The target is a cation transporter from Anaerobiospirillum, possibly a single domain of it.

Target sequence: MGFVTNLAIKGKAKFLVSQVQIASMIEGRLRVIYSELKHDAELRSQVHNELSQIKEITSFTINPITGSVVINYDQTKAAQNQFLSELLLQAHAKWQKARA

Starting antibody Fv, numbered sequentially along each chain: VH: QVQLQESGPGLVKPSETLSLTCTVSGGSISSDKALWGWIRQPPGKGLEWIGSIYNSEKEFYNPSLKSRVTISVDTSKNQFSLKMNSMTAADTAVYYCARSDVDDDDVDDDDDYGAINYWGQGTLVTVSS VL: QSALTQPPSVSGAPGQRVAISCTGSSAKKNSEFVVHWYQQLPRTAPKLLIYGNKNRPSGVPDRFSGSQSGTSASLVITGLQPEDEADYFCQSLESVDFHLVFGTGTKVTVL

In silico complex, binder last:
Amino acid sequence: MGFVTNLAIKGKAKFLVSQVQIASMIEGRLRVIYSELKHDAELRSQVHNELSQIKEITSFTINPITGSVVINYDQTKAAQNQFLSELLLQAHAKWQKARA
Amino acid sequence: QVQLQESGPGLVKPSETLSLTCTVSGGSISSDKALWGWIRQPPGKGLEWIGSIYNSEKEFYNPSLKSRVTISVDTSKNQFSLKMNSMTAADTAVYYCARSDVDDDDVDDDDDYGAINYWGQGTLVTVSS
Amino acid sequence: QSALTQPPSVSGAPGQRVAISCTGSSAKKNSEFVVHWYQQLPRTAPKLLIYGNKNRPSGVPDRFSGSQSGTSASLVITGLQPEDEADYFCQSLESVDFHLVFGTGTKVTVL
Repeated sequence: MGFVTNLAIKGKAKFLVSQVQIASMIEGRLRVIYSELKHDAELRSQVHNELSQIKEITSFTINPITGSVVINYDQTKAAQNQFLSELLLQAHAKWQKARA
Repeated sequence: QVQLQESGPGLVKPSETLSLTCTVSGGSISSDKALWGWIRQPPGKGLEWIGSIYNSEKEFYNPSLKSRVTISVDTSKNQFSLKMNSMTAADTAVYYCARSDVDDDDVDDDDDYGAINYWGQGTLVTVSS
Repeated sequence: QSALTQPPSVSGAPGQRVAISCTGSSAKKNSEFVVHWYQQLPRTAPKLLIYGNKNRPSGVPDRFSGSQSGTSASLVITGLQPEDEADYFCQSLESVDFHLVFGTGTKVTVL
């Protein structure tokens, strides 16, 4: 359970993080850009529904003009979720690398 | 420094089309990252958003008015316009043009997305036979 | 689709504190409720008073403050002055598309 599940989680997190630009990141708040959101109303509704299912997310905003998504999350609860903690770890690494 | 000025007829006959123009100075419709919109207020009543346009690329309309409203941009004149078909007495109102913010790179929880930071002085449109 | 609910009127004597509520429907799970406030003096255009729930634009006195919790927001005026007699509107956006929704408006009367 541990090793195989951990590798699958890391691969999934790496793929998802690769699909977005990390615009900014501070404790409990993440802003990503996904440019397809600017032109695809059905995708915006799908992303809204998926984010609404994540218990660790306290609130979020989808901006149809810039394609930005702001996600507020409970950092303690997110750390207890193996997938979300891996996502956040990889998002932070990507954001640091892009800042020079 | 951004200034907005409505122009158009003050009187419209029932069933006819309202046409208003907003002239922008101190800002640029084509280059500013902003939404340019129309809001109305019947005398003694509240505010109703009609619609907005982003850089002549994207149009957003109040669903209750969408079937009879068109917003357009003339970038060469730095103007945007409202056309509203099938006017009735219920459409008698002060019409404002307005500029709203777009939030591009803010990292904190203070969000000015959709705030209307510039308003025209308003123009009364009366629908009467 | 649904307007934000505000009390139709509030009143206070000069120097007092008044509060105006702005209540949205609990329409969408986990959507951020961000409210902007406008002051409309008699026979004038509205003016942005508070944005992003709590921020004052340059030139707005610090006796105006805003807050938000859940699907409700509040505008508070302390040290009420005669020139504060106006209509006050809250405004939010729908969470999926760009759609501005105004509150029903509150008349503040200074006694």

All structures here are computed, so every effect on binding is a prediction rather than a measurement.

Problem. Does a variant changing heavy-chain tyrosine 54 to arginine, light-chain asparagine 30 to aspartate and light-chain serine 95 to methionine bind more or less avidly than the starting design?

Solution. Less avidly, the prediction says. Originally, Tyr54 in CDR-H2 rests on target Ile65, Asn30 in CDR-L1 pairs backbones with target Phe60, and Ser95 in CDR-L3 hydrogen-bonds to target His48. The variant cannot be placed reliably on the target, so the cause is unclear. The starting design remains the parent sequence, which only an improvement displaces.

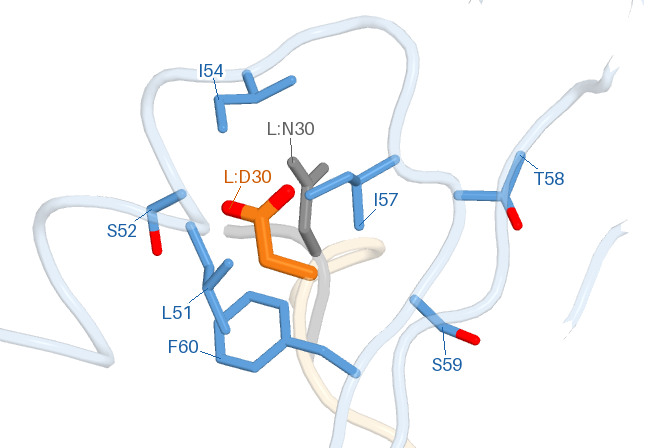
Light-chain asparagine 30 to aspartate near target Phe60, with the old side chain gray, the new one orange and target residues blue. Here and below, any dashes link polar atoms that lie close in one sampled model; the description keeps to bonds found in a majority of the models.

Problem. True or false: changing heavy-chain leucine 35 to isoleucine, aspartate 106 to serine and tyrosine 113 to glutamate would favor binding.

Solution. False; predicted binding is much weaker. In the parent sequence, Leu35 in CDR-H1 lies against target Ile65, while in CDR-H3 Asp106 grazes target Arg31 and Tyr113 leans on target Asn63. Disturbed packing is plausible, but no dependable complex emerges to show it.

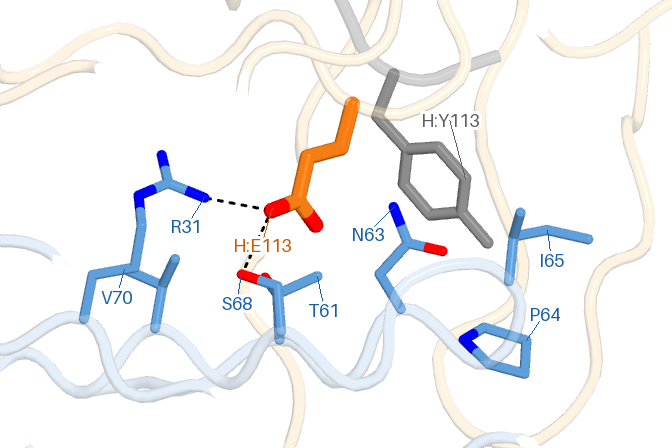
Heavy-chain tyrosine 113 to glutamate near target Asn63, Pro64 and Ile65.

Problem. If light-chain lysine 29 were changed to isoleucine, would binding suffer?

Solution. No, it is predicted to hold roughly steady. Lys29 in CDR-L1 touches and hydrogen-bonds to target Ser52, whereas Ile29 meets target Lys55. Light-chain Asn30 loses target Phe60, but heavy-chain Asp111 gains a salt bridge to target Arg29, perhaps compensating. The parent sequence stays.

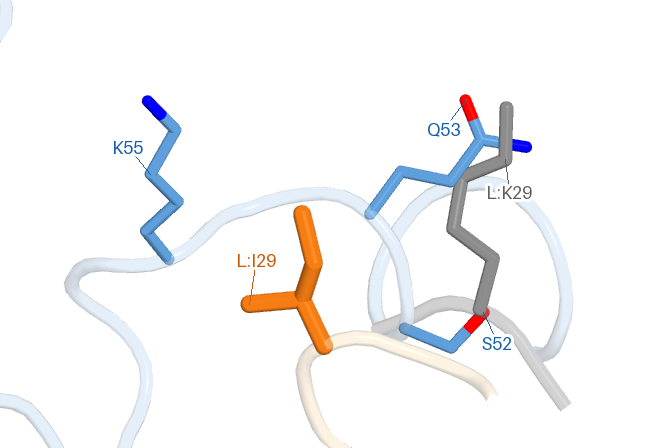
Light-chain lysine 29 to isoleucine near target Ser52 and Lys55, with the old binder overlaid on the new pose.

Problem. Would you expect changing heavy-chain lysine 58 to arginine, heavy-chain aspartate 109 to glutamate and light-chain serine 95 to aspartate to loosen the binder's hold?

Solution. No, the modeled hold tightens. Arg58 in CDR-H2 keeps lysine's hydrogen bonds to the backbone of target Lys38 and Pro64, adds one to Ile65, and packs against Lys38 and His39. Its broad guanidinium group may suit these backbone oxygens despite the like charge of target Arg44 nearby. Glu109 in CDR-H3 bonds through its backbone to target Arg29, which aspartate only brushed, and Asp95 trades target His48 for Ile62. The credit cannot be divided, and all three replacements enter the parent sequence.

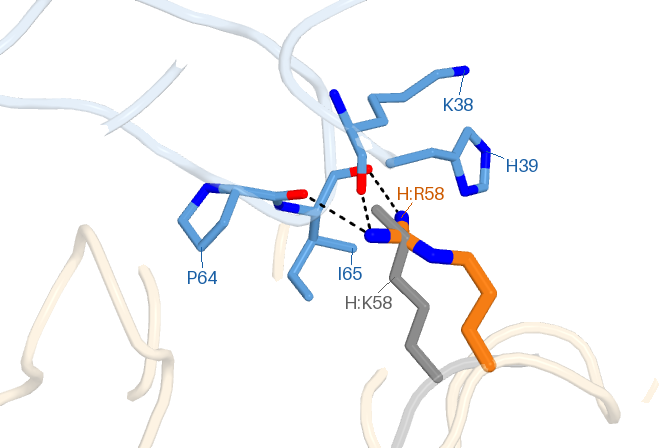
Heavy-chain lysine 58 to arginine near target Lys38, His39, Pro64 and Ile65.

Problem. After changing light-chain lysine 28 to asparagine, lysine 29 to valine and asparagine 30 to lysine, how well does this binder bind?

Solution. Probably about as well as before. Position 28 gives up target His48, and position 29 loses its faint contacts. Lys30 still holds target Phe60, adding packing against Ser52 and Ile57 and a bond to the Ile54 backbone. These CDR-L1 changes may cancel, and none is kept.

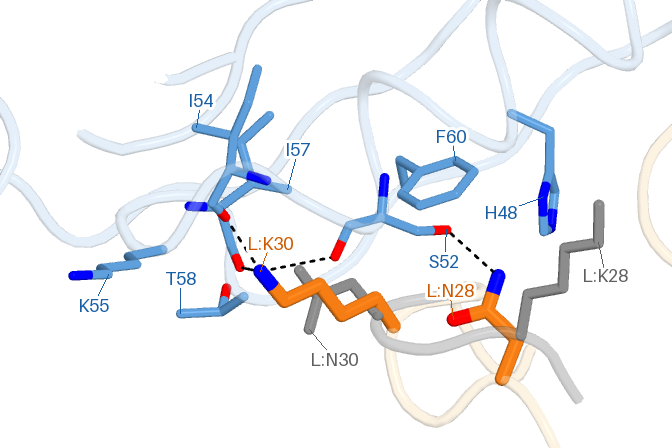
Light-chain asparagine 30 to lysine and lysine 28 to asparagine near target His48, Ser52, Ile57 and Phe60.

Problem. Does changing heavy-chain valine 102 to isoleucine, heavy-chain tyrosine 113 to glutamate and light-chain serine 31 to asparagine give more or less avid binding than the parent sequence?

Solution. Less avid, by prediction. Ile102 in CDR-H3 still meets target Ile65, and Asn31 in CDR-L1 engages target His48 and Phe60 more closely than serine. Glu113, however, keeps target Asn63 but loses Pro64. Losing an aromatic ring against proline could be costly, though that replacement is not isolated. The variant is dropped.

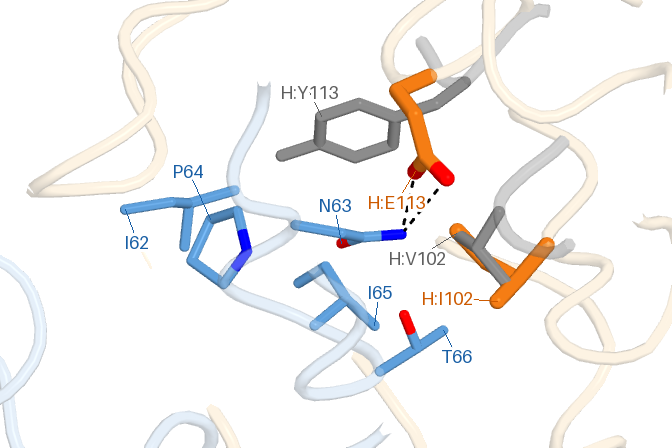
Heavy-chain tyrosine 113 to glutamate and valine 102 to isoleucine near target Asn63, Pro64 and Ile65.

Problem. True or false: changing heavy-chain tyrosine 54 to tryptophan, light-chain asparagine 30 to histidine and light-chain aspartate 95 to tyrosine would favor binding.

Solution. False; predicted binding is essentially unaffected. Trp54 covers target Ile65 as tyrosine does. His30 touches target Ser52 and Phe60 but loses the backbone pairing with Phe60, while Tyr95 spreads beyond target Ile62 to Arg44, His48 and Pro64. The rings seem tolerated without net benefit, and the parent sequence stands.

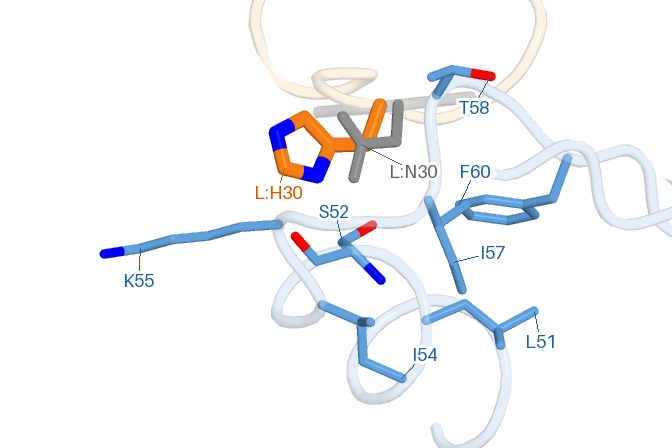
Light-chain asparagine 30 to histidine near target Ser52, Ile57 and Phe60.

Problem. If heavy-chain arginine 58 were changed to tryptophan, valine 102 to glycine and glutamate 109 to aspartate, would binding suffer?

Solution. Yes, it is predicted to suffer badly. No credible bound arrangement appears. Tryptophan cannot reproduce arginine's bonds to the target backbone, and glycine has no side chain to offer target Ile65. Either could matter, as could shortening residue 109 beside target Arg29. The variant is discarded.

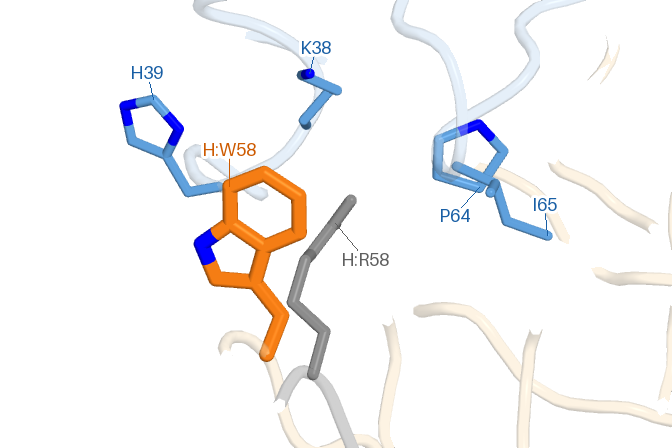
Heavy-chain arginine 58 to tryptophan near target Lys38, His39, Pro64 and Ile65.

Problem. Would you expect changing heavy-chain aspartate 104 to glutamate to loosen the hold?

Solution. No, the computed hold is about the same. Asp104 in CDR-H3 hydrogen-bonds to target Arg31, Asn63 and Ser68, whereas Glu104 merely skims Lys38, Ile65 and Thr66. A new salt bridge from light-chain Glu32 to target Arg29 may offset the loss. Asp104 stays in the parent sequence.

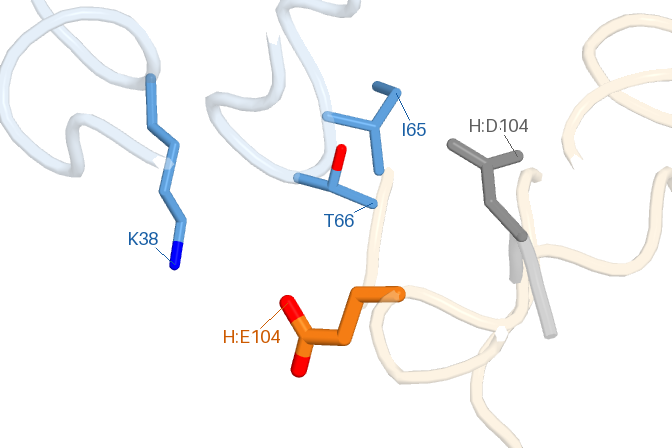
Heavy-chain aspartate 104 to glutamate near target Lys38, Ile65 and Thr66, with the old binder overlaid on the new pose.

Problem. After changing heavy-chain arginine 58 to lysine, light-chain lysine 28 to threonine and light-chain valine 96 to serine, how well does this binder bind?

Solution. Probably less well than before. Lys58 loses the packing against target Lys38 and His39 and the bond to Ile65. Thr28 leaves target His48, and Ser96 in CDR-L3 touches target His48 and Ile62 but gives up Arg44 and Ser45. The result fits a preference for Arg58 without proving it, and nothing is kept.

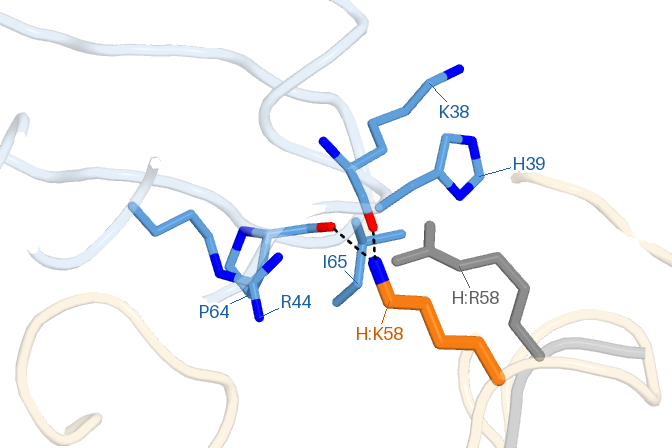
Heavy-chain arginine 58 to lysine near target Lys38, His39, Arg44 and Pro64.

Problem. Does the heavy-chain leucine 35 to glutamine variant bind more or less avidly than the parent sequence?

Solution. Far less avidly, according to the prediction. Leucine packs against target Ile65, which glutamine hardly reaches. A polar amide is presumably a poor partner for this hydrophobic side chain, and as the only replacement it bears the whole loss. Leu35 stays.

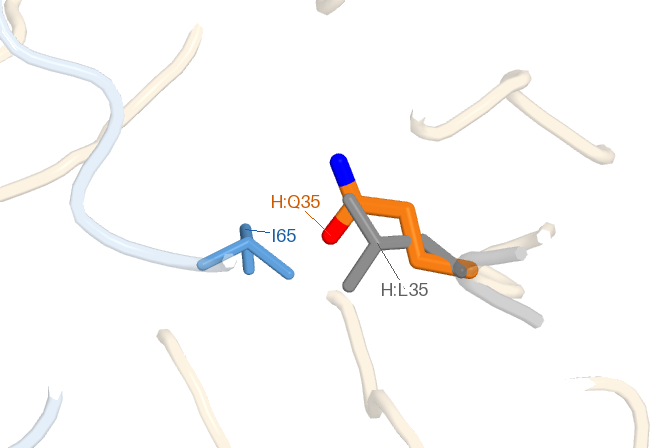
Heavy-chain leucine 35 to glutamine beside target Ile65.

Problem. True or false: changing light-chain serine 31 to glutamate would favor binding.

Solution. False; it is predicted to disfavor binding. Serine only brushes target His48 and Phe60, while glutamate packs against and hydrogen-bonds to His48, so the contacts do not explain the loss. Since asparagine here also belongs to a poorer variant, a small side chain may fit best. Ser31 stays.

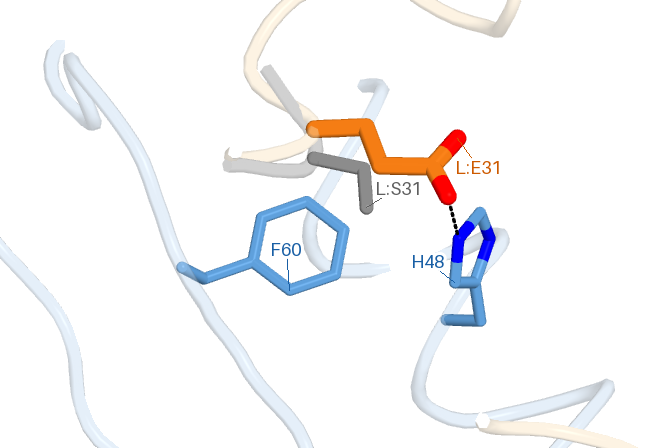
Light-chain serine 31 to glutamate near target His48 and Phe60.

Problem. If light-chain phenylalanine 98 were changed to tyrosine, would binding suffer?

Solution. No, predicted binding improves. This CDR-L3 ring keeps its packing against target Ile65, though not Pro64, and heavy-chain Glu109 gains a salt bridge to target Arg29. The added hydroxyl shows no hydrogen bond to the target, so the benefit may be indirect. Tyr98 joins the parent sequence.

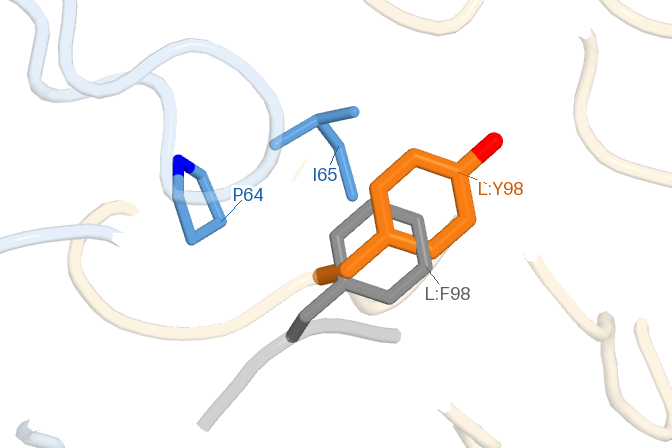
Light-chain phenylalanine 98 to tyrosine near target Pro64 and Ile65.

Problem. Would you expect changing heavy-chain aspartate 110 to glutamate to loosen the hold?

Solution. No, the modeled hold scarcely changes. Both acids hydrogen-bond from CDR-H3 to target Asn63 and Ser68, and the longer glutamate adds a salt bridge to Arg31. Such pairs can cost as much in lost hydration as they return, which may apply here. Asp110 remains.

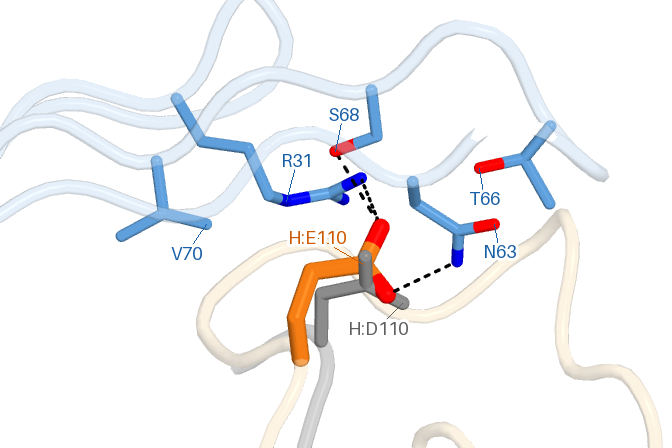
Heavy-chain aspartate 110 to glutamate near target Arg31, Asn63 and Ser68.

Problem. After changing heavy-chain tyrosine 54 to proline, heavy-chain arginine 58 to asparagine and light-chain asparagine 30 to glycine, how well does this binder bind?

Solution. Probably less well than before. Pro54 abandons target Ile65. Asn58 bonds to target Lys38 and His39 but no longer reaches Pro64, and Gly30 retains only the backbone pairing with target Phe60. Packing thins at all three sites, a likely cause, and the parent sequence stands.

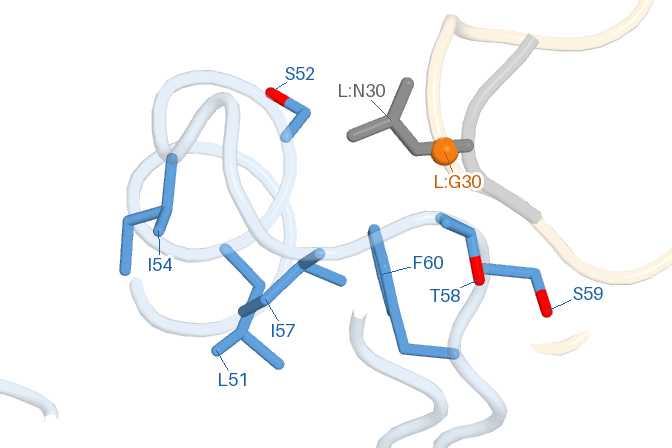
Light-chain asparagine 30 to glycine near target Ser52 and Phe60.

Problem. Does the light-chain lysine 28 to asparagine variant bind more or less avidly than the parent sequence?

Solution. About equally avidly, by prediction. Lysine lies against target His48, while asparagine finds no lasting partner, so that contact appears dispensable. Lys28 stays.

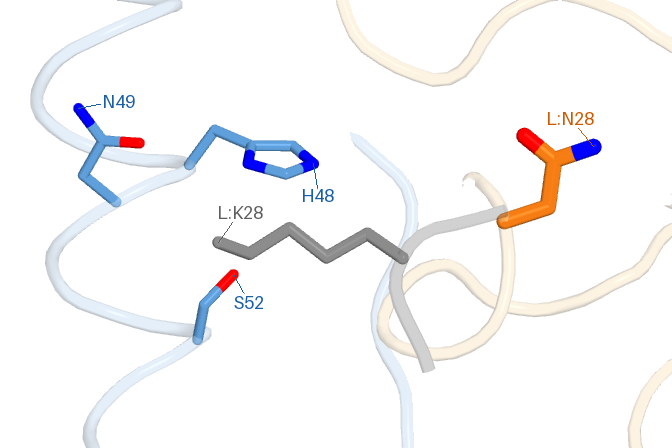
Light-chain lysine 28 to asparagine near target His48, Asn49 and Ser52.

Problem. True or false: changing heavy-chain aspartate 104 to glutamate, heavy-chain valine 107 to glutamate and light-chain asparagine 30 to lysine would favor binding.

Solution. True; predicted binding improves. Glu104 settles against target Thr66, which aspartate only grazes in this parent sequence. Glu107 in CDR-H3, like valine, makes only glancing contact near target Ala23 and Arg31. Lys30 keeps target Ser52 and Phe60, lays its long chain against Ile57, and bonds to the backbone of Ile54 and Ile57. Glu104 and Lys30 each appeared earlier without net gain, so no single replacement earns the credit. All three are kept.

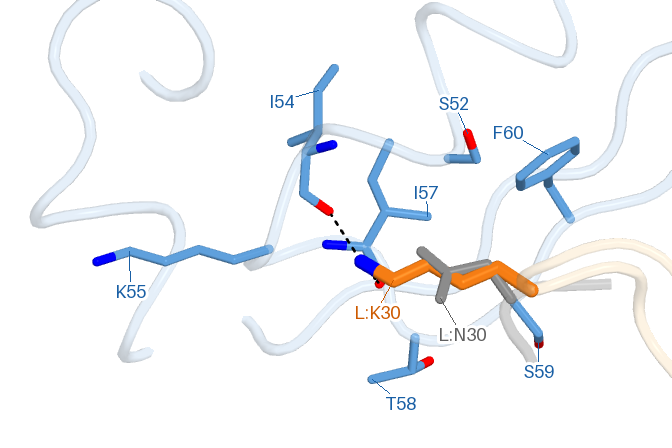
Light-chain asparagine 30 to lysine near target Ser52, Ile54, Ile57 and Phe60.

This variant is the best overall, predicted to bind far better than the start, though its modeled interface is only moderately certain. It carries heavy-chain Arg58, Glu104, Glu107 and Glu109 with light-chain Lys30, Asp95 and Tyr98.

Final sequence: VH: QVQLQESGPGLVKPSETLSLTCTVSGGSISSDKALWGWIRQPPGKGLEWIGSIYNSEREFYNPSLKSRVTISVDTSKNQFSLKMNSMTAADTAVYYCARSDVDEDDEDEDDDYGAINYWGQGTLVTVSS VL: QSALTQPPSVSGAPGQRVAISCTGSSAKKKSEFVVHWYQQLPRTAPKLLIYGNKNRPSGVPDRFSGSQSGTSASLVITGLQPEDEADYFCQSLEDVDYHLVFGTGTKVTVL

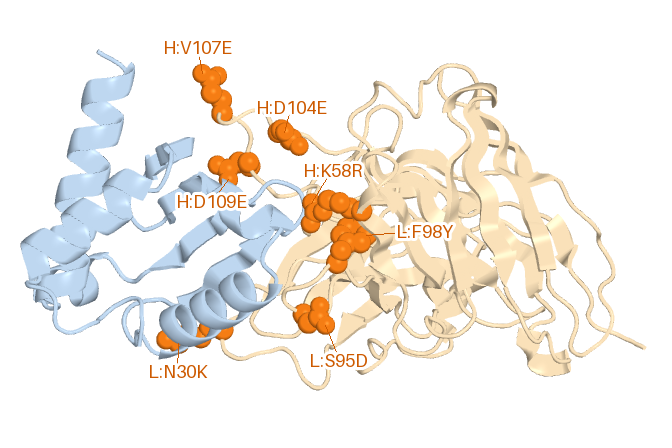
The final complex, with the target pale blue, the binder pale orange and side chains that differ from the start as orange spheres.

What does this target want? The predictions favor a hydrophobic and aromatic cradle for target Ile65, built from heavy-chain Leu35, Tyr54, Phe60 and Val102 and light-chain Tyr98, with heavy-chain Tyr113 against target Asn63 and Pro64. The clearest evidence is for Leu35 and Tyr98, where single replacements change the outcome.

Around that core, they favor long, positive hydrogen-bond donors facing the target backbone: heavy-chain Arg58 at target Lys38 and Pro64, and light-chain Lys30 at target Ile54 and Ile57. Acids face the target's arginines, with heavy-chain Glu109 and light-chain Glu32 at Arg29 and light-chain Asp97 at Arg44. Light-chain positions 28 and 29 appear tolerant.

The predictions argue against making heavy-chain Leu35 polar or enlarging light-chain Ser31 and, less directly, against stripping side chains from the cradle or replacing heavy-chain Arg58 or Tyr113. An extra hydrogen bond or salt bridge does not by itself ensure better predicted binding.